Nanobody Mutations Against an XRE Family Regulator

The target is an XRE family transcriptional regulator from Paenibacillaceae.

Target sequence: MNRFAEGEIIINEEEFYIWLGQYLKGLRMSKKWTQSQLCSRYHLSRSSLSNIELGRHHLSAFALYKLLRILDEPFVLTLKTMTSTE

Starting nanobody, numbered sequentially: QVQLQESGGGLVQAGGSLRLSCAASGTISRINLRGWYRQAPGKEREFVATILGSVVPFYADSVKGRFTISRDNAKNTVYLQMNSLKPEDTAVYYCAVREVIRSSGYTEETYWGQGTQVTVSS

A model of the two together, with the target as the first chain:
Amino acid sequence: MNRFAEGEIIINEEEFYIWLGQYLKGLRMSKKWTQSQLCSRYHLSRSSLSNIELGRHHLSAFALYKLLRILDEPFVLTLKTMTSTE
Amino acid sequence: QVQLQESGGGLVQAGGSLRLSCAASGTISRINLRGWYRQAPGKEREFVATILGSVVPFYADSVKGRFTISRDNAKNTVYLQMNSLKPEDTAVYYCAVREVIRSSGYTEETYWGQGTQVTVSS
Repeated sequence: MNRFAEGEIIINEEEFYIWLGQYLKGLRMSKKWTQSQLCSRYHLSRSSLSNIELGRHHLSAFALYKLLRILDEPFVLTLKTMTSTE
Repeated sequence: QVQLQESGGGLVQAGGSLRLSCAASGTISRINLRGWYRQAPGKEREFVATILGSVVPFYADSVKGRFTISRDNAKNTVYLQMNSLKPEDTAVYYCAVREVIRSSGYTEETYWGQGTQVTVSS
């Protein structure tokens, strides 16, 4: 996965969680799942998932890991690599 | 107000290719999903492909390997390259842009094009 995509620099926490929510939504859309269908696989209310996808709710790292597992997306951390220049 | 203008639809033989374009006008947030849905007669509109930013694409399983979505930020345009077309790809294809609006309390806005017909004959 190309984190923070070419030419895009996320400079604040609000933009980060909007991006993450849209990414998770994209994965769900690829499976043609409704929010309810995803929630049935992960004990999560539909309103909580909606807030996550809108970027209103800021996921813990563990919650993100679990969601990515259900969505069949590997969770890979690269602690020393950034897509932008320092 | 965001306006979307689709082009590139038409009639093509099975195995052929088409390239759809969707030009956007108006102000869209930097973080958005731009993509394509399709609706065949008697069926619900279904997801085809979307791209987050310019480099993170998502595809429905039925089109993976045959369709490629891309985006030209300078032209504010998203493209759908459709190869190896099959009769079951026949549908009206709709461009869609989705963005989250923070100022309205984190609401999603979805903008739709008017649709372009794609017909794949055997």

Every structure and binding effect described here is a computer prediction, and none has been measured.

The starting nanobody is the first reference, and the first mutant is Arg30Ile/Ile31Val/Tyr59Trp. In the binder's CDR1, Arg30 forms a salt bridge with target Glu15, and Ile31 rests against target Glu15, Ile18 and Trp19. In CDR2, Tyr59 makes a backbone hydrogen bond with target Ser30. The mutant ranks lower and has no reliable predicted pose. Losing a charge pair while shortening a hydrophobic side chain may be responsible.

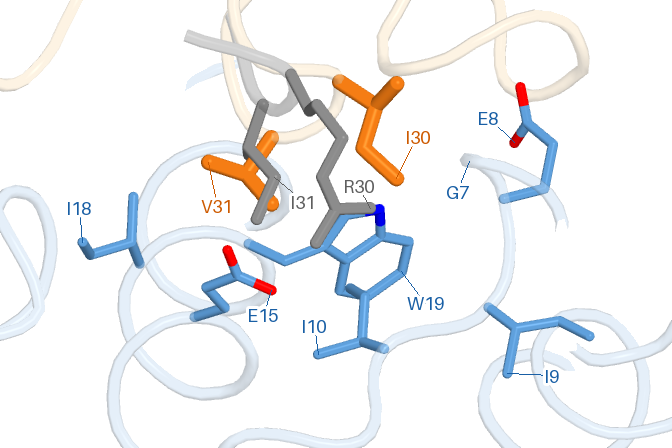
Ile31Val and Arg30Ile near target Glu15, Ile18 and Trp19, with old side chains gray, new ones orange and target residues blue. Throughout, dashed lines are the polar contacts of just the one model drawn; a bond that most other predictions lack is treated as absent in the text.

Arg30Asn/Ser54His/Glu99Lys replaces the same arginine, along with Ser54 in CDR2 and Glu99 in CDR3, which only graze target Glu6 and Gln22, respectively. It ranks far lower, and its placement is uncertain. Neutral asparagine cannot maintain the salt bridge, a plausible cost, although the other mutations may contribute.

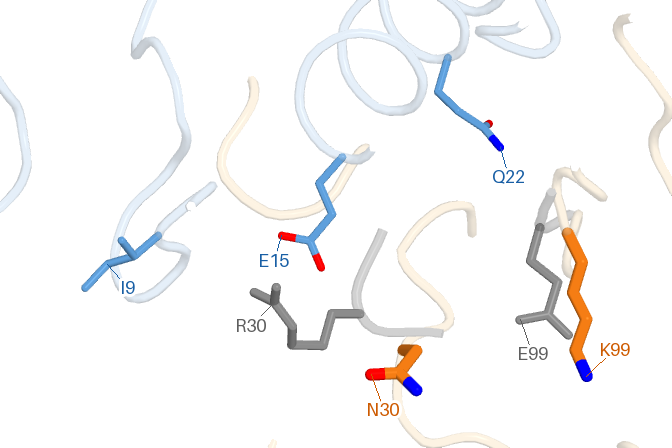
Arg30Asn and Glu99Lys overlaid on the reference pose, near target Ile9, Glu15 and Gln22.

Next comes Arg30Tyr/Leu33Phe/Phe58Arg. Besides the arginine, this changes Leu33 in CDR1, which touches target Gln22, and Phe58 in CDR2, which lies across target Tyr23, Gly26 and Leu27. The result ranks far below the reference, without a trustworthy pose. A charged side chain probably suits that nonpolar patch poorly, and the Glu15 partner is again missing.

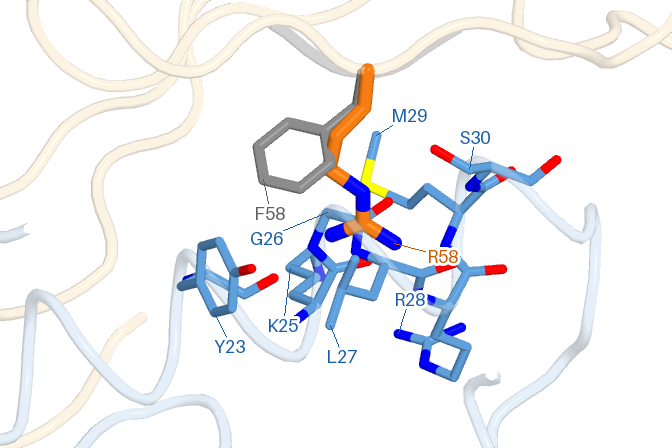
Phe58Arg overlaid on the reference pose, near target Tyr23, Gly26 and Leu27.

Arg30Ile/Leu33Arg/Val55Thr alters the binder's contacts with target Glu15, Gln22 and Ala5, in that order. This mutant also ranks far lower and cannot be placed confidently. In effect, a positive charge moves away from an acidic partner and toward target Lys25, which may repel it.

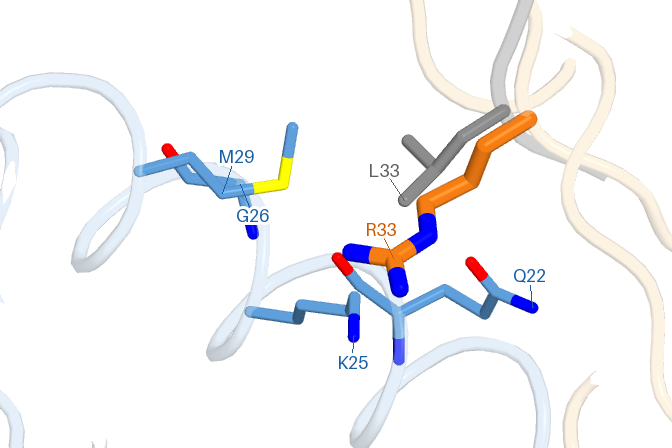
Leu33Arg overlaid on the reference pose, near target Gln22, Lys25 and Met29.

Ile31Thr/Gly53Met/Arg98Pro changes the isoleucine beside target Ile18 and Trp19, a CDR2 glycine with no consistent contact, and a CDR3 arginine close to the like charge of target Lys25. It ranks much lower, with no dependable pose. Threonine offers less hydrophobic surface, and replacing glycine or introducing proline could distort the loops.

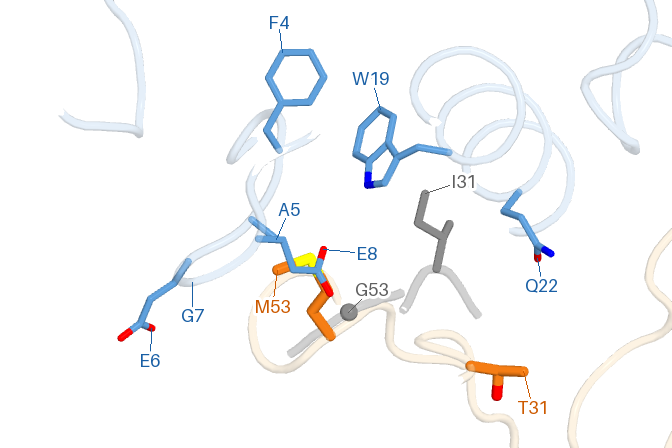
Ile31Thr and Gly53Met overlaid on the reference pose, near target Glu6, Glu8 and Trp19.

In Ile31Leu/Leu33Met/Val56Asn, the original residues touch the target at Glu15, Ile18 and Trp19, at Gln22, and at Tyr23, respectively. The mutant ranks higher and becomes the reference. Binder Leu31 loses the Trp19 contact but gains a backbone hydrogen bond with target Gln22, while Met33 and Asn56 keep their predecessors' partners. The new bond or methionine's flexibility may help, but no mutation can be credited alone.

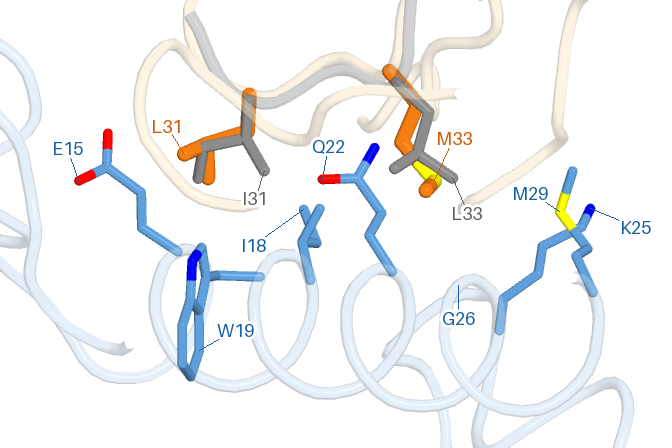
Ile31Leu and Leu33Met beside target Glu15, Ile18, Trp19 and Gln22.

Gly53Tyr/Ser54Arg/Phe58Thr lies entirely in CDR2. The glycine and serine brush target Glu8, and the phenylalanine covers target Tyr23, Gly26 and Leu27. It ranks far lower, and no convincing pose emerges. Threonine is probably too small to replace the ring, and the two bulky additions may crowd the loop.

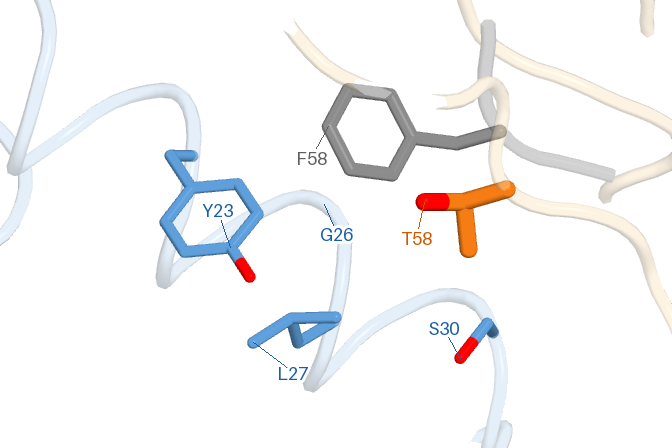
Phe58Thr beside target Tyr23, Gly26, Leu27 and Ser30.

Ser54Trp/Asn56Asp/Tyr59Trp changes the same serine, the asparagine against target Tyr23, and the tyrosine whose hydrogen bond reaches target Ser30. This combination ranks lower. Binder Trp54 meets target Ile11 and Trp19, binder Gly53 and Val55 gain contacts, and Trp59 retains the backbone bond, but Asp56 has no steady partner. A negative charge may be unwelcome beside the target's Tyr23 ring; added contacts do not guarantee a better design.

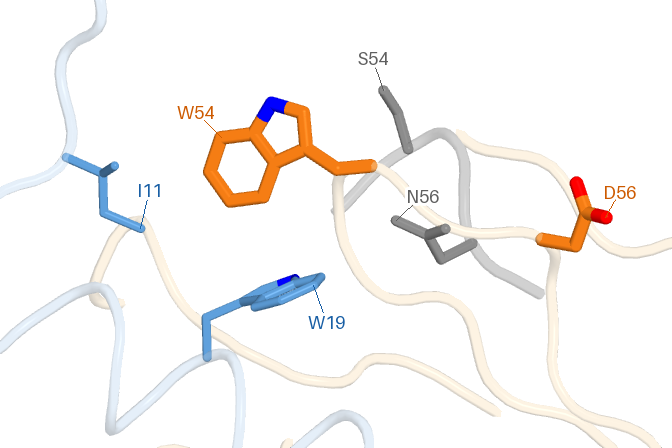
Ser54Trp and Asn56Asp, with the reference binder overlaid on the new pose, near target Ile11 and Trp19.

Leu31Ile/Met33Leu/Ser54Pro restores the starting residues at two positions that touch target Glu15, Ile18 and Gln22, and replaces the serine near target Glu8. It ranks below the reference. Binder Ile31 regains Trp19 but loses the Gln22 hydrogen bond, Leu33 still touches Gln22, and Pro54 only skims target Glu6. These small shifts give no clear explanation, though proline may constrain CDR2.

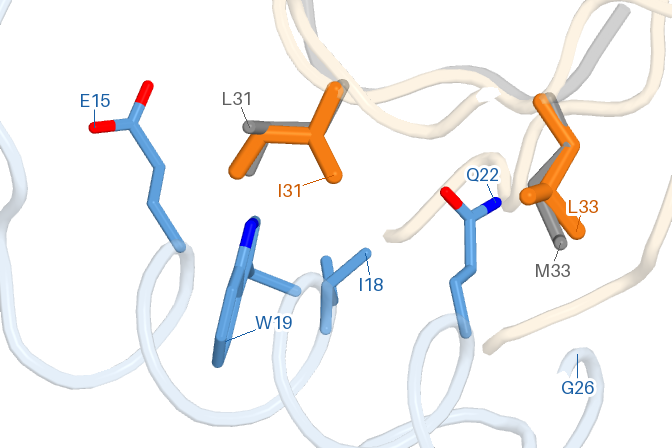
Leu31Ile and Met33Leu beside target Ile18, Trp19 and Gln22.

Leu31Ile/Arg98His/Val100Ile combines the reversion at position 31 with two CDR3 mutations. Binder Arg98 sits near target Lys25, and Val100 touches target Ile18 and Leu54. The mutant ranks higher, so all three mutations carry forward. Ile31 again reaches target Trp19, Ile100 adds target Gln22, His98 has only a glancing contact with Gln22, and framework Tyr37 meets target Met29. Relieved repulsion and fuller packing are likely reasons. Evidently, a design can improve without the hydrogen bond from position 31.

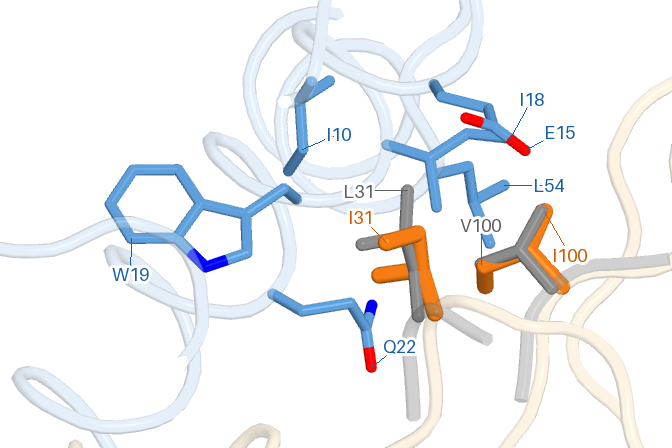
Leu31Ile and Val100Ile beside target Ile18, Trp19, Gln22 and Leu54.

Arg34Met/Ser54Asn/Tyr106Asn follows. Binder Arg34 has no regular target contact, and Ser54 now hydrogen-bonds to target Glu6. Tyr106, in CDR3, lies against target Ile18, Gly55 and Arg56, with a backbone hydrogen bond to the last. This mutant ranks higher and takes over as the reference. Asn106 keeps that bond and adds one to the backbone of target Leu54, while binder Arg102 gains a salt bridge with target Glu15. Met34 and Asn54 make no steady contacts, and Tyr37 leaves Met29. The new polar interactions may outweigh those losses.

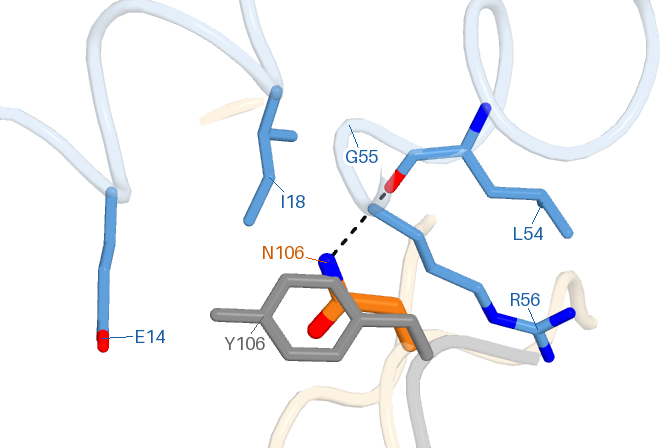
Tyr106Asn beside target Leu54, Gly55 and Arg56.

Arg30Thr/Arg102Leu/Glu108Leu replaces three charged binder residues. Arg30 now pairs with target Glu8 and Glu15, Arg102 with target Glu14 and Glu15, and Glu108 with target Lys25. The design ranks far lower, and its pose is unresolved. Neutral side chains cannot form these salt bridges, which probably help orient the binder.

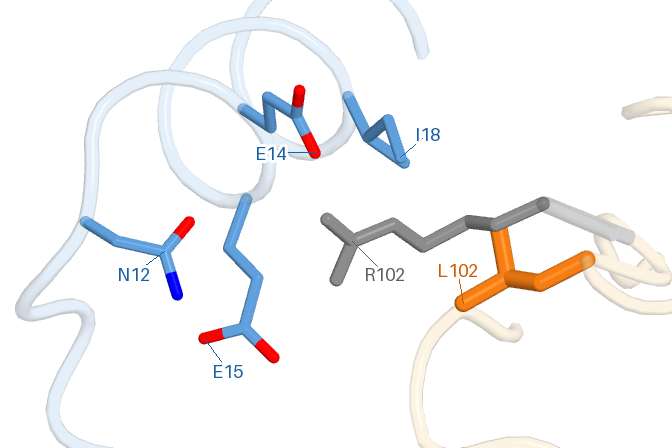
Arg102Leu overlaid on the reference pose, near target Glu14, Glu15 and Ile18.

In Met33Leu/His98Glu/Ile100Val, the outgoing methionine touches target Gln22 and Lys25, the histidine grazes target Lys25 and Met29, and the isoleucine contacts target Ile18, Gln22 and Leu54. The mutant ranks lower. Binder Glu98 gains a salt bridge with Lys25 and a backbone hydrogen bond with Gln22. Leu33 and Val100 keep the same partners, but binder Asn106 loses packing against target Leu54 and Arg56. Looser CDR3 packing may outweigh the added charge pair.

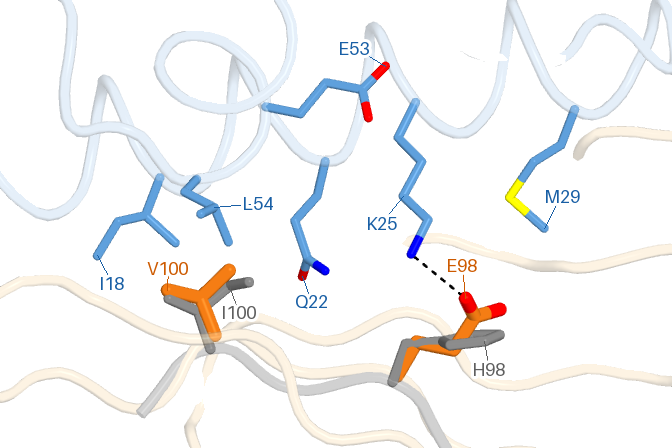
Ile100Val and His98Glu beside target Ile18, Gln22, Lys25 and Leu54.

Ile31Thr/Tyr59Gln/Asn106Tyr changes the binder residues facing target Ile18 and Trp19, target Ser30, and the target's Leu54 to Arg56 loop. It ranks far beneath the reference. Thr31 and Gln59 preserve their contacts. Tyr106 hydrogen-bonds to target Glu14 but lacks the bond to Leu54, and binder Arg102 loses Glu15. This reverses the earlier gains and suggests that asparagine fits better, although polar threonine may also be costly.

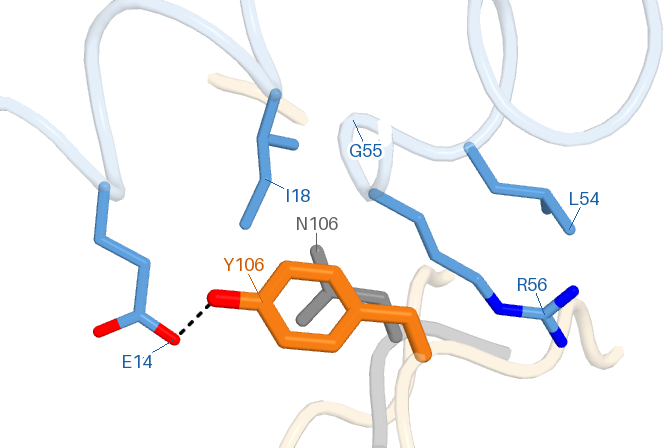
Asn106Tyr beside target Glu14, Ile18, Leu54 and Arg56.

Arg30Lys/Ile31Thr/Ile100Phe replaces the arginine paired with target Glu8 and Glu15 and both isoleucines flanking target Ile18. The mutant ranks much lower. Lys30 only brushes Glu8, and Thr31 retains Ile18 alone. Phe100 keeps its partners and binder Thr50 settles against target Met29, but binder Met33 and Asn106 lose packing. Positive charge alone seems insufficient at position 30, and the larger ring may displace its neighbors.

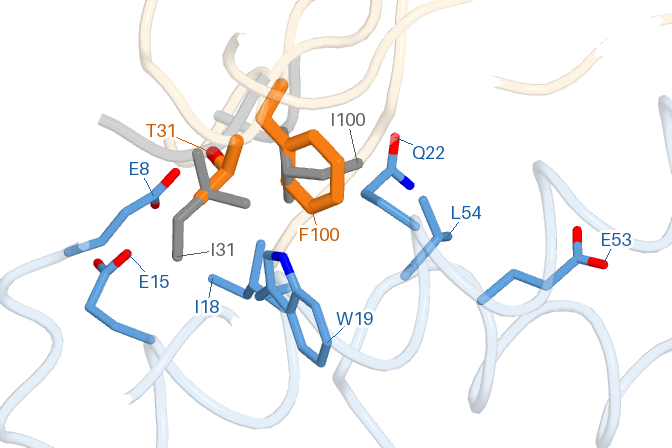
Ile100Phe and Ile31Thr beside target Glu15, Ile18, Trp19 and Leu54.

Thr50Asp/Gly105Tyr/Asn106Met changes a CDR2 threonine that lightly touches target Met29 and two CDR3 residues hydrogen-bonded to the target's Leu54 to Arg56 loop. It ranks far lower, without a credible pose. Tyrosine may not tolerate glycine's backbone geometry, methionine lacks asparagine's amide, and aspartate puts a charge beside a nonpolar residue.

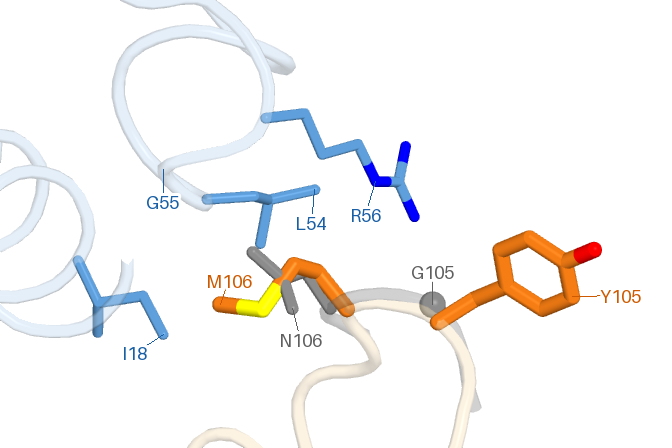
Asn106Met and Gly105Tyr overlaid on the reference pose, near target Leu54, Gly55 and Arg56.

The best design overall carries Leu33Met/Arg34Met/Ser54Asn/Val56Asn/Arg98His/Val100Ile/Tyr106Asn. It ranks far higher than the starting nanobody, and its interface is predicted with moderate confidence.

Final sequence: QVQLQESGGGLVQAGGSLRLSCAASGTISRINMMGWYRQAPGKEREFVATILGNVNPFYADSVKGRFTISRDNAKNTVYLQMNSLKPEDTAVYYCAVHEIIRSSGNTEETYWGQGTQVTVSS

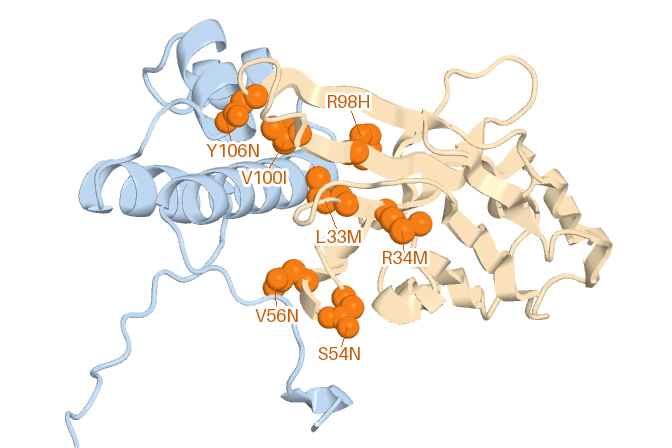
The final complex, with the target pale blue, the binder pale orange and side chains that differ from the start as orange spheres.

Because the mutations come in groups, preferences at single positions remain inferences. The predictions favor a hydrophobic center: binder Ile31 and Ile100 around target Ile18, Met33 against target Gln22 and Lys25, and Phe58 over target Tyr23, Gly26 and Leu27. The unmutated binder residues Leu52 and Phe47 extend this surface to target Trp19 and Met29.

Around that center, the predictions favor complementary charges: binder Arg30 and Arg102 facing target Glu8, Glu14 and Glu15, with binder Glu108 and Glu46 facing target Lys25 and Lys32. Binder Gly105 and a small amide at 106 suit the target's Leu54 to Arg56 loop, while binder Tyr59 holds a backbone bond to target Ser30. They disfavor replacing Arg30, even with lysine, putting polar residues at binder positions 31 or 58, enlarging either loop glycine at 53 or 105, and placing positive charge near target Lys25.